The target is a transposase IS200-like domain-containing protein from the DPANN group: MVSMSFEEIKTDARYNWQHVYFVSKKRRRVFLKEKTRAACKAAFEDAAQRFGFEIRELGFGGDYTHVHIMLNVPSRFSMQQTIQIFKSHSASKIFELIPNFLKMYPDREFWSGWRYYGSVGPMTEQVVKEYIRRQDVSQKKLPEFT

The starting design is an antibody Fv: VH: DVQLQESGPSLVKPSQTLSLTCSVTGDSVTSNMWSWIRKFPGNRLEYMGYVDKAGFTSYNPSLKSRISITRDTSKNQYYLDLNSVTTEDTATYYCANGSGNYWGQGTLVTVSA VL: DIVLTQSPATLSVTPGNSVSLSCRASQSLIGALHWYQQKSHESPRLLIKAVSTRASGIPSRFSGSGSGTDFTLSINSVETEDFGMYFCQQAYSNNITFGGGTKLEIK

A model of the two together, with the target as the first chain:
Amino acid sequence: MVSMSFEEIKTDARYNWQHVYFVSKKRRRVFLKEKTRAACKAAFEDAAQRFGFEIRELGFGGDYTHVHIMLNVPSRFSMQQTIQIFKSHSASKIFELIPNFLKMYPDREFWSGWRYYGSVGPMTEQVVKEYIRRQDVSQKKLPEFT
Amino acid sequence: DVQLQESGPSLVKPSQTLSLTCSVTGDSVTSNMWSWIRKFPGNRLEYMGYVDKAGFTSYNPSLKSRISITRDTSKNQYYLDLNSVTTEDTATYYCANGSGNYWGQGTLVTVSA
Amino acid sequence: DIVLTQSPATLSVTPGNSVSLSCRASQSLIGALHWYQQKSHESPRLLIKAVSTRASGIPSRFSGSGSGTDFTLSINSVETEDFGMYFCQQAYSNNITFGGGTKLEIK
């Protein structure tokens, strides 16, 4: 039996994985310190749990200005909503945990306004995971997106 | 299979500190977020706060001056301390993981002179 | 603070019938809305996370829906084991709050 209804295939919704970058406002090197990286990671994990996302991989860029995540996004969310959730929840938590960042960002804007994301299919998942891991130890600059 | 168990006094006098322990089995206390929730008479639930995997805490603002949540990795436990209790703190206290799919059985704490 | 208003406060139902429980938020939650069940003398049990995702082991007769400020828990063909308290919880803000609950009881 070769034919299946589209709805039977649709119930397998595990493949909505996104590779997302978050870049600090003015691309400041906010992730130089381990405490800041731990706070950001904890904030992203908290947001994922609160809103029902799943993070499979997370790494900080070698220039200390950005973080990458590989994120499962439920179909009820747009990518714009998803990115807004992660940015606003993590910024709020980072300022609470590390109040000194209010000196650097007095308007309470921790993240750049740019949105960086791309879909990850199951056949490319391992390649994206390895890229995130290598970025965490390298000095490469954030790629430009069009 | 994760299991949580609350322990501590069932009766505390006003102005004292309420101290509760949650014992965690089947998971490391550093591998999850852990929370305290209480249920007042009349079935009202209140989220008290949590400690995350990195050891950072977040507390209900109405309790922030009185609450402390800590953990002990060697005993695989986490704790609630609530200072300066009043009769309004009488409730059933629950420990739970952050996602809310594992809960202790709850312990009734009465604050009474 | 985000206030969650659950209605009705009590809902009487004959087993086999279907019900809907309402939770209204004082501001948009952007999907950070969870549902819990608590039966008498038991701990709360997570039913639905993030509006519509059933927690592990929850029967398919439970479903959640809604957006913005208005959310619904639906129980299709209520069984006798379903009677008890139902709470919504918002996790949008740092100050996590619960609704006042709906008691589901036998008619």
């Amino acid at each position: 039996m070769v034919s299946m209804s589209f709805e039977e295939i649709k119930t397998d919704a595990r493949y909505n994985w996104q590779h997302v970058y978050f870049v600090s406002k003015k691309r400041r090197r906010v992730f130089l310190k381990e405490k800041t990286r731990a706070a950001c990671k904890a904030a992203f994990e908290d947001a994922a749990q609160r809103f029902g996302f799943e993070i499979r991989e997370l790494g900080f860029g070698g220039d200390y200005t950005h973080v990458h995540i590989m994120l499962n996004v439920p179909s009820r969310f747009s990518m714009q909503q998803t990115i807004q959730i992660f940015k606003s929840h993590s910024a709020s938590k980072i300022f609470e945990l590390i109040p000194n960042f209010l000196k650097m960002y007095p308007d309470r804007e921790f993240w750049s306004g740019w949105r960086y994301y791309g879909s990850v299919g199951p056949m490319t998942e391992q390649v994206v995971k390895e890229y995130i891991r290598r970025q965490d130890v390298s000095q490469k600059k954030l790629p430009e997106f069009t | 299979d994760v299991q949580l168990q609350e322990s501590g006094p069932s009766l505390v006098k006003p102005s004292q500190t309420l101290s509760l322990t949650c014992s965690v089995t089947g998971d490391s206390v550093t591998s999850n977020m852990w929370s305290w929730i209480r249920k007042f008479p009349g079935n009202r639930l209140e989220y008290m706060g949590y400690v995350d995997k990195a050891g950072f805490t977040s507390y209900n603002p109405s309790l922030k001056s009185r609450i402390s949540i800590t953990r002990d990795t060697s005993k695989n436990q986490y704790y609630l301390d609530l200072n300066s209790v009043t009769t309004e703190d009488t409730a059933t206290y629950y420990c739970a993981n952050g996602s809310g799919n594992y809960w202790g059985q709850g312990t009734l704490v009465t604050v009474s002179a | 603070d985000i206030v969650l208003t659950q209605s009705p406060a009590t809902l009487s139902v004959t087993p086999g019938n279907s019900v809907s429980l309402s939770c209204r938020a004082s501001q948009s939650l952007i999907g950070a809305l969870h549902w819990y069940q608590q039966k008498s003398h038991e701990s709360p049990r997570l039913l639905i996370k993030a509006v519509s995702t059933r927690a592990s082991g929850i029967p398919s007769r439970f479903s959640g829906s809604g957006s913005g400020t208005d959310f619904t828990l639906s129980i299709n063909s209520v069984e006798t084991e379903d009677f008890g308290m139902y709470f919504c919880q918002q996790a949008y803000s740092n100050n996590i709050t619960f609704g006042g609950g709906t008691k589901l009881e036998i008619k």

Residues are numbered sequentially along each chain. The site is mostly helical. Heavy-chain Phe56 covers a nonpolar patch of target Ala38, Ala39, Ala42 and Leu97, while heavy-chain Tyr50 hydrogen-bonds to target Asp46 and Lys93. The light-chain loops gather around target Arg50 and Phe51. All structures and effects on binding described here are computational predictions, not measurements.

Round 1 changes light-chain Ile96 to Phe in CDR-L3, and the variant ranks higher, becoming the incumbent. Both side chains lie against target Arg50, but an aromatic ring may better suit its flat, positively charged guanidinium group. Elsewhere, heavy-chain Lys53 gains a salt bridge to target Glu45, while heavy-chain Tyr50 loses its hydrogen bond to target Asp46.

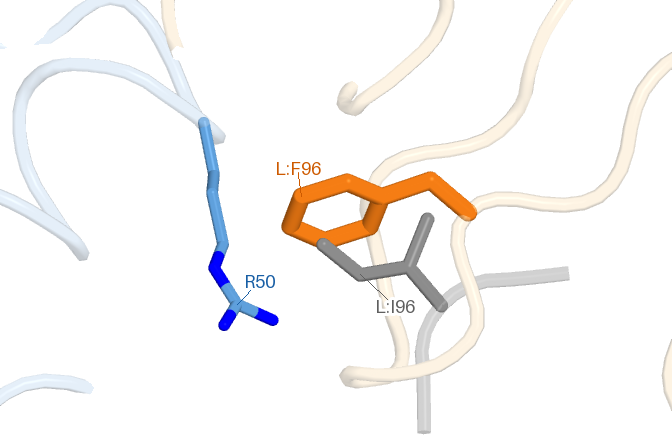
Light-chain Ile96 to Phe, with the old side chain gray, the new one orange and target Arg50 blue. Only one of the repeated predictions is pictured each time, with dashes for its possible hydrogen bonds; the text goes by what most predictions agree on, which may be fewer bonds.

Round 2 combines heavy-chain Asp52 to Glu and Phe56 to Leu with light-chain Leu29 to Pro and Gly31 to Ile. It ranks far lower and is discarded. In the incumbent, heavy-chain Asp52 pairs with target Lys93, and heavy-chain Phe56 rests on target Lys93, Glu96 and Leu97. The variant cannot be placed reliably, so no particular contact can be blamed.

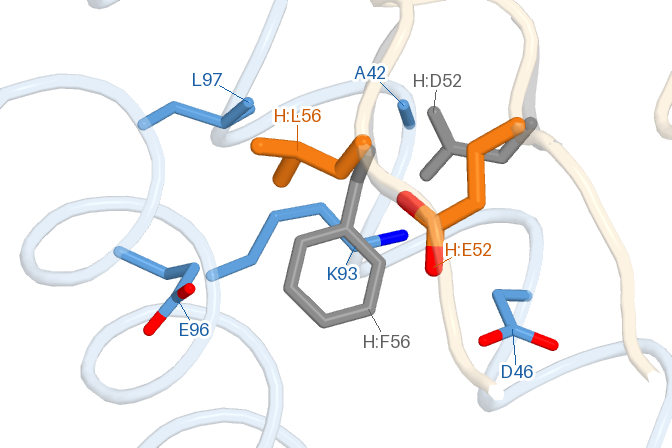
Heavy-chain Phe56 to Leu and Asp52 to Glu, overlaid on the incumbent's pose near target Asp46, Lys93 and Leu97.

In round 3, heavy-chain Ser99 to Leu with light-chain Phe96 to Glu is predicted to weaken binding greatly, and the incumbent stays. The original residues contact target Gln49 and Arg50, respectively. Glutamate could in principle pair with that arginine, but no dependable complex emerges.

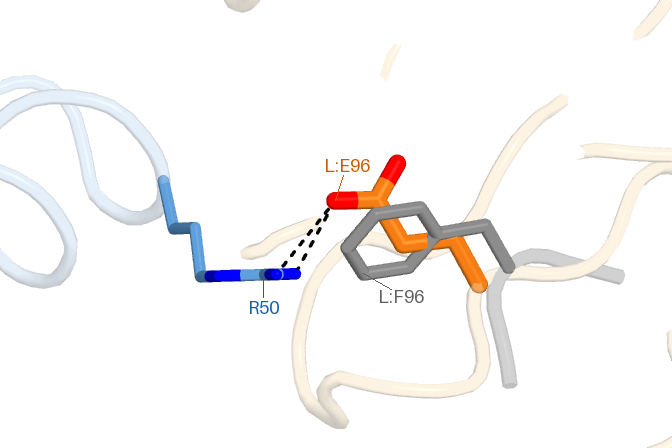
Light-chain Phe96 to Glu beside target Arg50.

Round 4 introduces heavy-chain Gly98 to Arg and light-chain Ala91 to Trp. The result is expected to be a stronger binder, and both are kept. Where glycine makes no lasting contact, the CDR-H3 arginine forms a salt bridge with target Asp46 and a hydrogen bond to target Gln49, despite the nearby positive charge of target Arg50. The tryptophan preserves a backbone hydrogen bond to target Arg50 and extends the packing to Gln49. Either substitution could account for the gain.

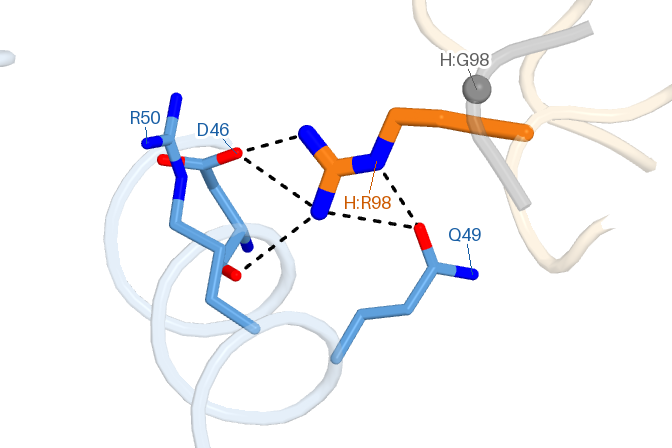
Heavy-chain Gly98 to Arg with target Asp46, Gln49 and Arg50.

Round 5, heavy-chain Asp52 to Tyr, ranks about level with the incumbent and is not retained. The aspartate only grazes target Ala42, whereas the larger ring lies against target Ala42 and Asp46. Heavy-chain Ser58 also gains hydrogen bonds to target Lys93 and Glu96, yet these additions bring no evident benefit.

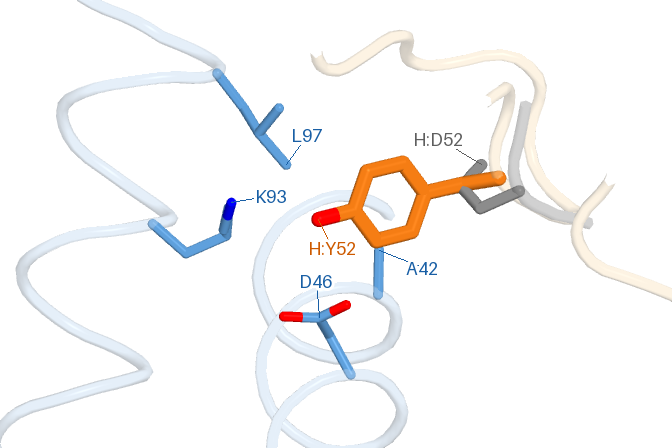
Heavy-chain Asp52 to Tyr among target Ala42, Asp46, Lys93 and Leu97.

Light-chain Tyr92 to Phe, in round 6, ranks lower and is set aside. With or without the hydroxyl, the ring contacts target Phe51 and the backbone hydrogen-bonds to target Arg50. The contacts do not explain the decline.

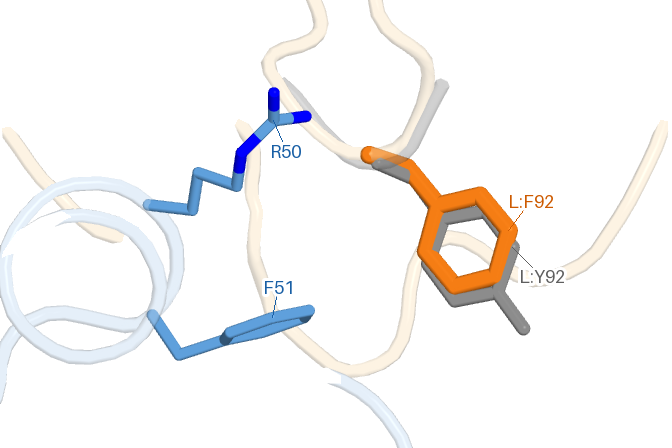
Light-chain Tyr92 to Phe next to target Arg50 and Phe51.

Round 7 makes heavy-chain Met33 to Arg, Tyr50 to Asn and Phe56 to Trp, plus light-chain Ser52 to Ala. A weaker binder is expected, so the incumbent holds. The short asparagine loses the tyrosine's hydrogen bonds to target Asp46 and Lys93. The tryptophan meets target Lys35 and Leu97 but leaves the alanines of the nonpolar patch. The arginine only brushes the target, and light-chain position 52 stays out of contact, suggesting that the cost lies in the heavy chain.

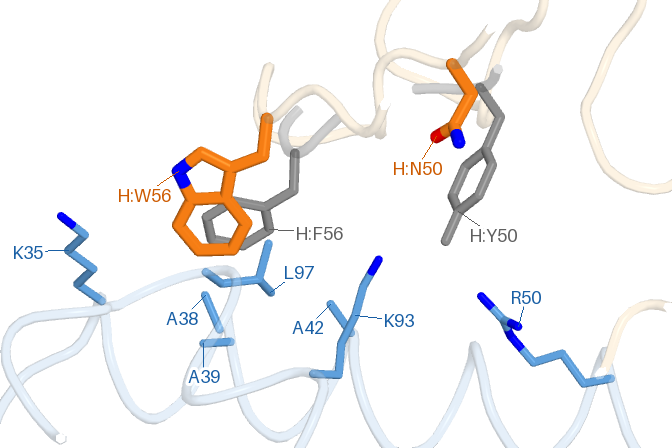
Heavy-chain Phe56 to Trp and Tyr50 to Asn, with target Lys35, Ala38, Ala39, Ala42, Lys93 and Leu97.

Round 8 pairs heavy-chain Phe56 to Leu with light-chain Phe96 to Ile, which is predicted to weaken binding; neither is kept. The leucine shifts from the target's alanines toward its Lys93 and Glu96, and the isoleucine has no stable contact with target Arg50. Both positions may prefer a broad aromatic face, although their effects are not separated here.

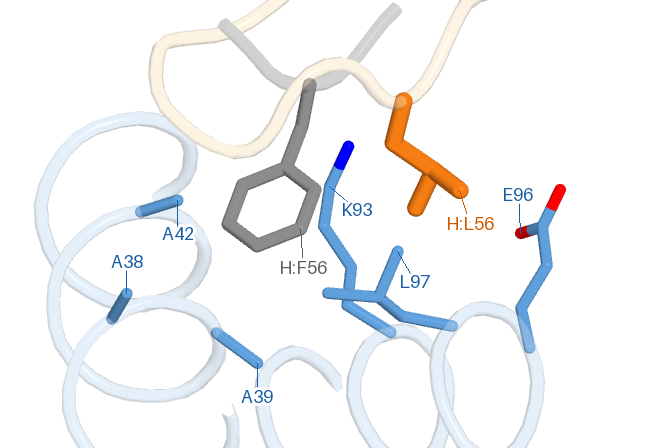
Heavy-chain Phe56 to Leu with target Ala38, Ala39, Ala42, Lys93, Glu96 and Leu97.

In round 9, heavy-chain Arg98 to Tyr accompanies light-chain Gly31 to Ala, Ser52 to Lys and Thr53 to Arg. The variant ranks far lower and is dropped. Its placement is too uncertain to interpret. Tyrosine cannot reproduce the salt bridge to target Asp46, but the light-chain substitutions, at positions with little or no previous contact, may also contribute.

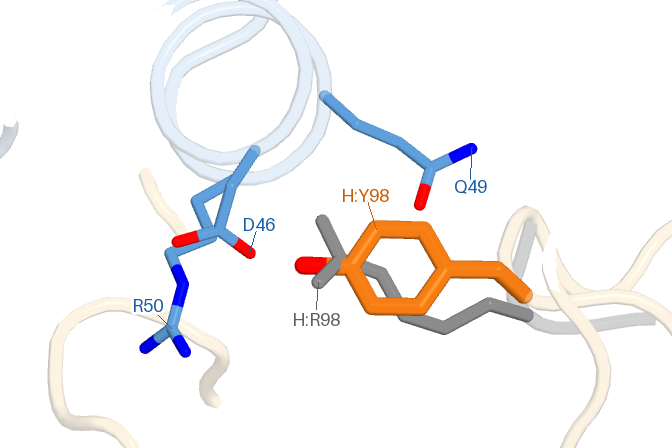
Heavy-chain Arg98 to Tyr, superimposed on the incumbent's pose with target Asp46, Gln49 and Arg50.

Round 10 brings together heavy-chain Asp52 to Tyr and light-chain Val51 to Ala, Trp91 to Ala and Tyr92 to Phe. This set is predicted to strengthen binding and becomes the incumbent. Heavy-chain Tyr52 now hydrogen-bonds to target Asp46 and Lys93 as well as packing there, and heavy-chain Ser58 bonds to target Lys93 and Glu96. Light-chain Phe92 reaches target His89 in addition to Phe51. Light-chain Ala91 keeps the backbone bond to target Arg50, while light-chain Ala51 remains out of contact.

The heavy-chain Tyr52 substitution alone is neutral and light-chain Phe92 alone is unfavorable, so context appears to matter. Removing the bulky tryptophan may let the loops settle differently, but no variant isolates that effect.

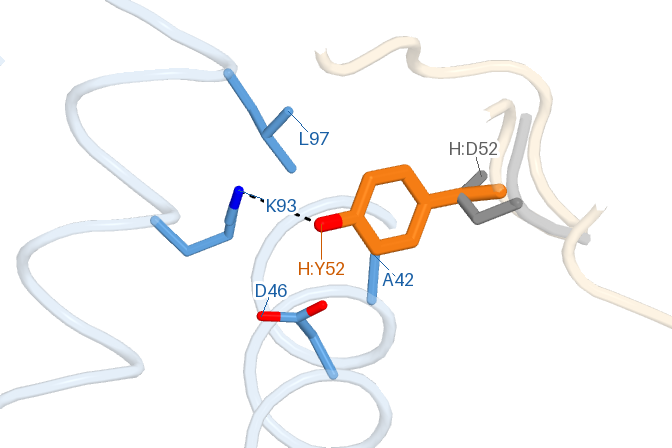
Heavy-chain Asp52 to Tyr alongside target Ala42, Asp46, Lys93 and Leu97.

Round 11, heavy-chain Ala54 to Glu and Phe56 to Ile, yields what is expected to be a weaker binder and is not carried forward. The glutamate sits against target Glu34, where like charges probably repel. The isoleucine retains the nonpolar contacts but misses target Lys35, and heavy-chain Tyr52 loses its hold on target Asp46.

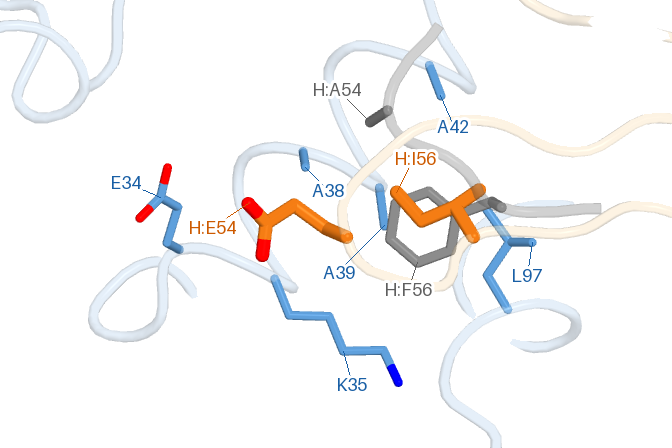
Heavy-chain Phe56 to Ile and Ala54 to Glu near target Glu34, Lys35, Ala38 and Leu97.

With heavy-chain Ser58 to Gly and light-chain Ser52 to Glu, round 12 ranks lower, leaving the incumbent in place. Glycine lacks the hydroxyl, and the bonds to target Lys93 and Glu96 disappear. Heavy-chain Tyr50 and Tyr52 also lose bonds to target Lys93 and Asp46, respectively. New salt bridges, including one from the glutamate to target Arg76, apparently do not compensate.

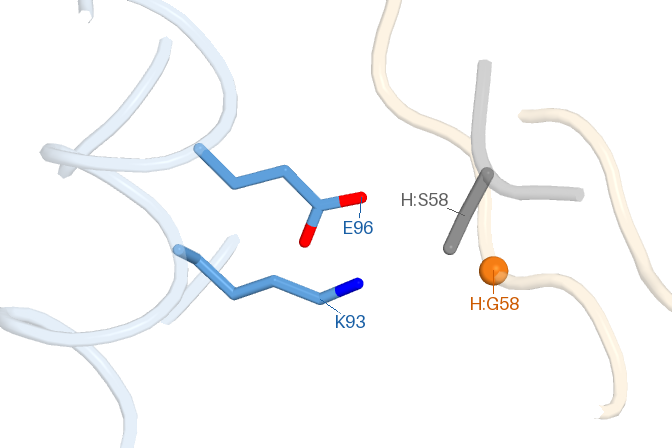
Heavy-chain Ser58 to Gly with target Lys93 and Glu96.

Round 13 tests heavy-chain Arg98 to Glu with light-chain Ala91 to Trp. Predicted binding is much weaker, and both are discarded. No trustworthy complex is obtained. Because the tryptophan is tolerated in an earlier incumbent, the likelier cause is the charge reversal, which replaces the partner of target Asp46 with another acid.

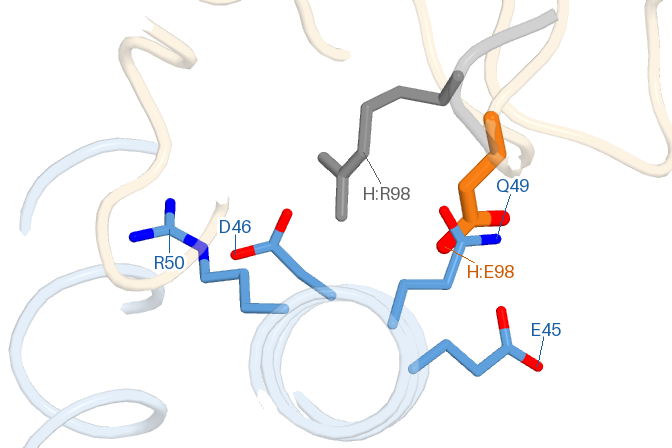
Heavy-chain Arg98 to Glu, laid onto the incumbent's pose beside target Glu45, Asp46, Gln49 and Arg50.

Round 14 changes heavy-chain Met33 to Asp and Ser99 to Glu; it ranks higher and takes over as incumbent. The aspartate gives up methionine's contact with target Glu45, while the longer glutamate rests against target Gln49, which serine scarcely reaches. Heavy-chain Arg98 adds packing to its salt bridge with target Asp46. The new acids may help position that arginine, though neither can be credited alone.

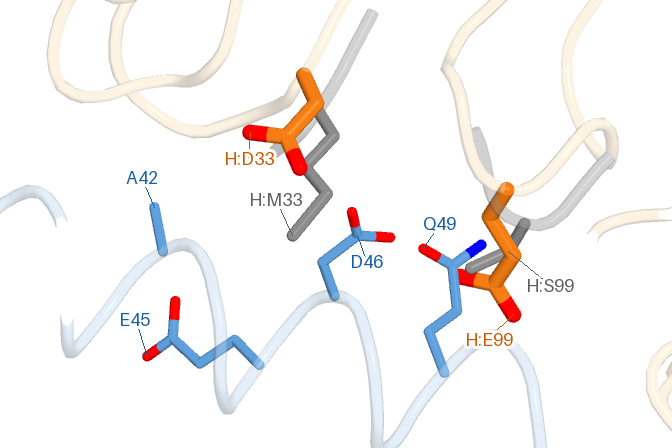
Heavy-chain Met33 to Asp and Ser99 to Glu with target Ala42, Glu45, Asp46 and Gln49.

The round 14 design is the best overall, ranking far higher than the start, with a confidently predicted interface: VH: DVQLQESGPSLVKPSQTLSLTCSVTGDSVTSNDWSWIRKFPGNRLEYMGYVYKAGFTSYNPSLKSRISITRDTSKNQYYLDLNSVTTEDTATYYCANREGNYWGQGTLVTVSA VL: DIVLTQSPATLSVTPGNSVSLSCRASQSLIGALHWYQQKSHESPRLLIKAASTRASGIPSRFSGSGSGTDFTLSINSVETEDFGMYFCQQAFSNNFTFGGGTKLEIK

It carries heavy-chain Asp33, Tyr52, Arg98 and Glu99, and light-chain Ala51, Phe92 and Phe96.

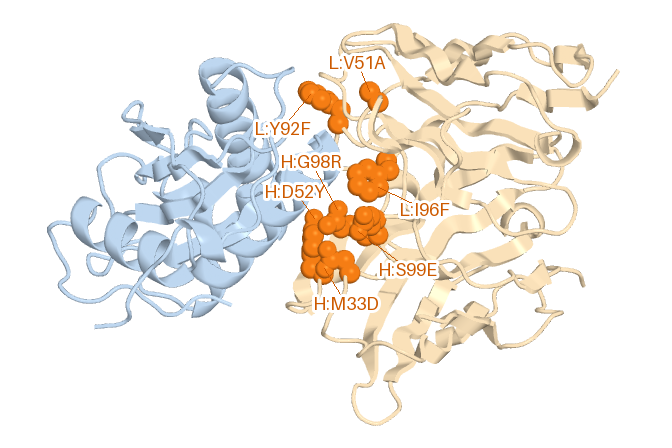
The whole final complex, with the target pale blue, the binder pale orange and side chains that differ from the start as orange spheres.

The predictions favor a positive side chain at heavy-chain 98, facing target Asp46 and Gln49, and an aromatic ring at light-chain 96 against target Arg50, which the CDR-L3 backbone also holds. They favor hydroxyl-bearing residues at heavy-chain 50, 52 and 58 for the polar surface around target Asp46, Lys93 and Glu96, and phenylalanine at heavy-chain 56 over the nonpolar patch. A ring at light-chain 92 covers target Phe51, though phenylalanine there, like heavy-chain Tyr52, is favored only in combination.

Acids are favored at heavy-chain 33 and 99 together, but variants carrying them at heavy-chain 54 or 98, or light-chain 52 or 96, rank lower. So does every variant replacing heavy-chain Tyr50, Phe56, Ser58 or Arg98. These are the changes to avoid, with the caution that each is tested only alongside other substitutions.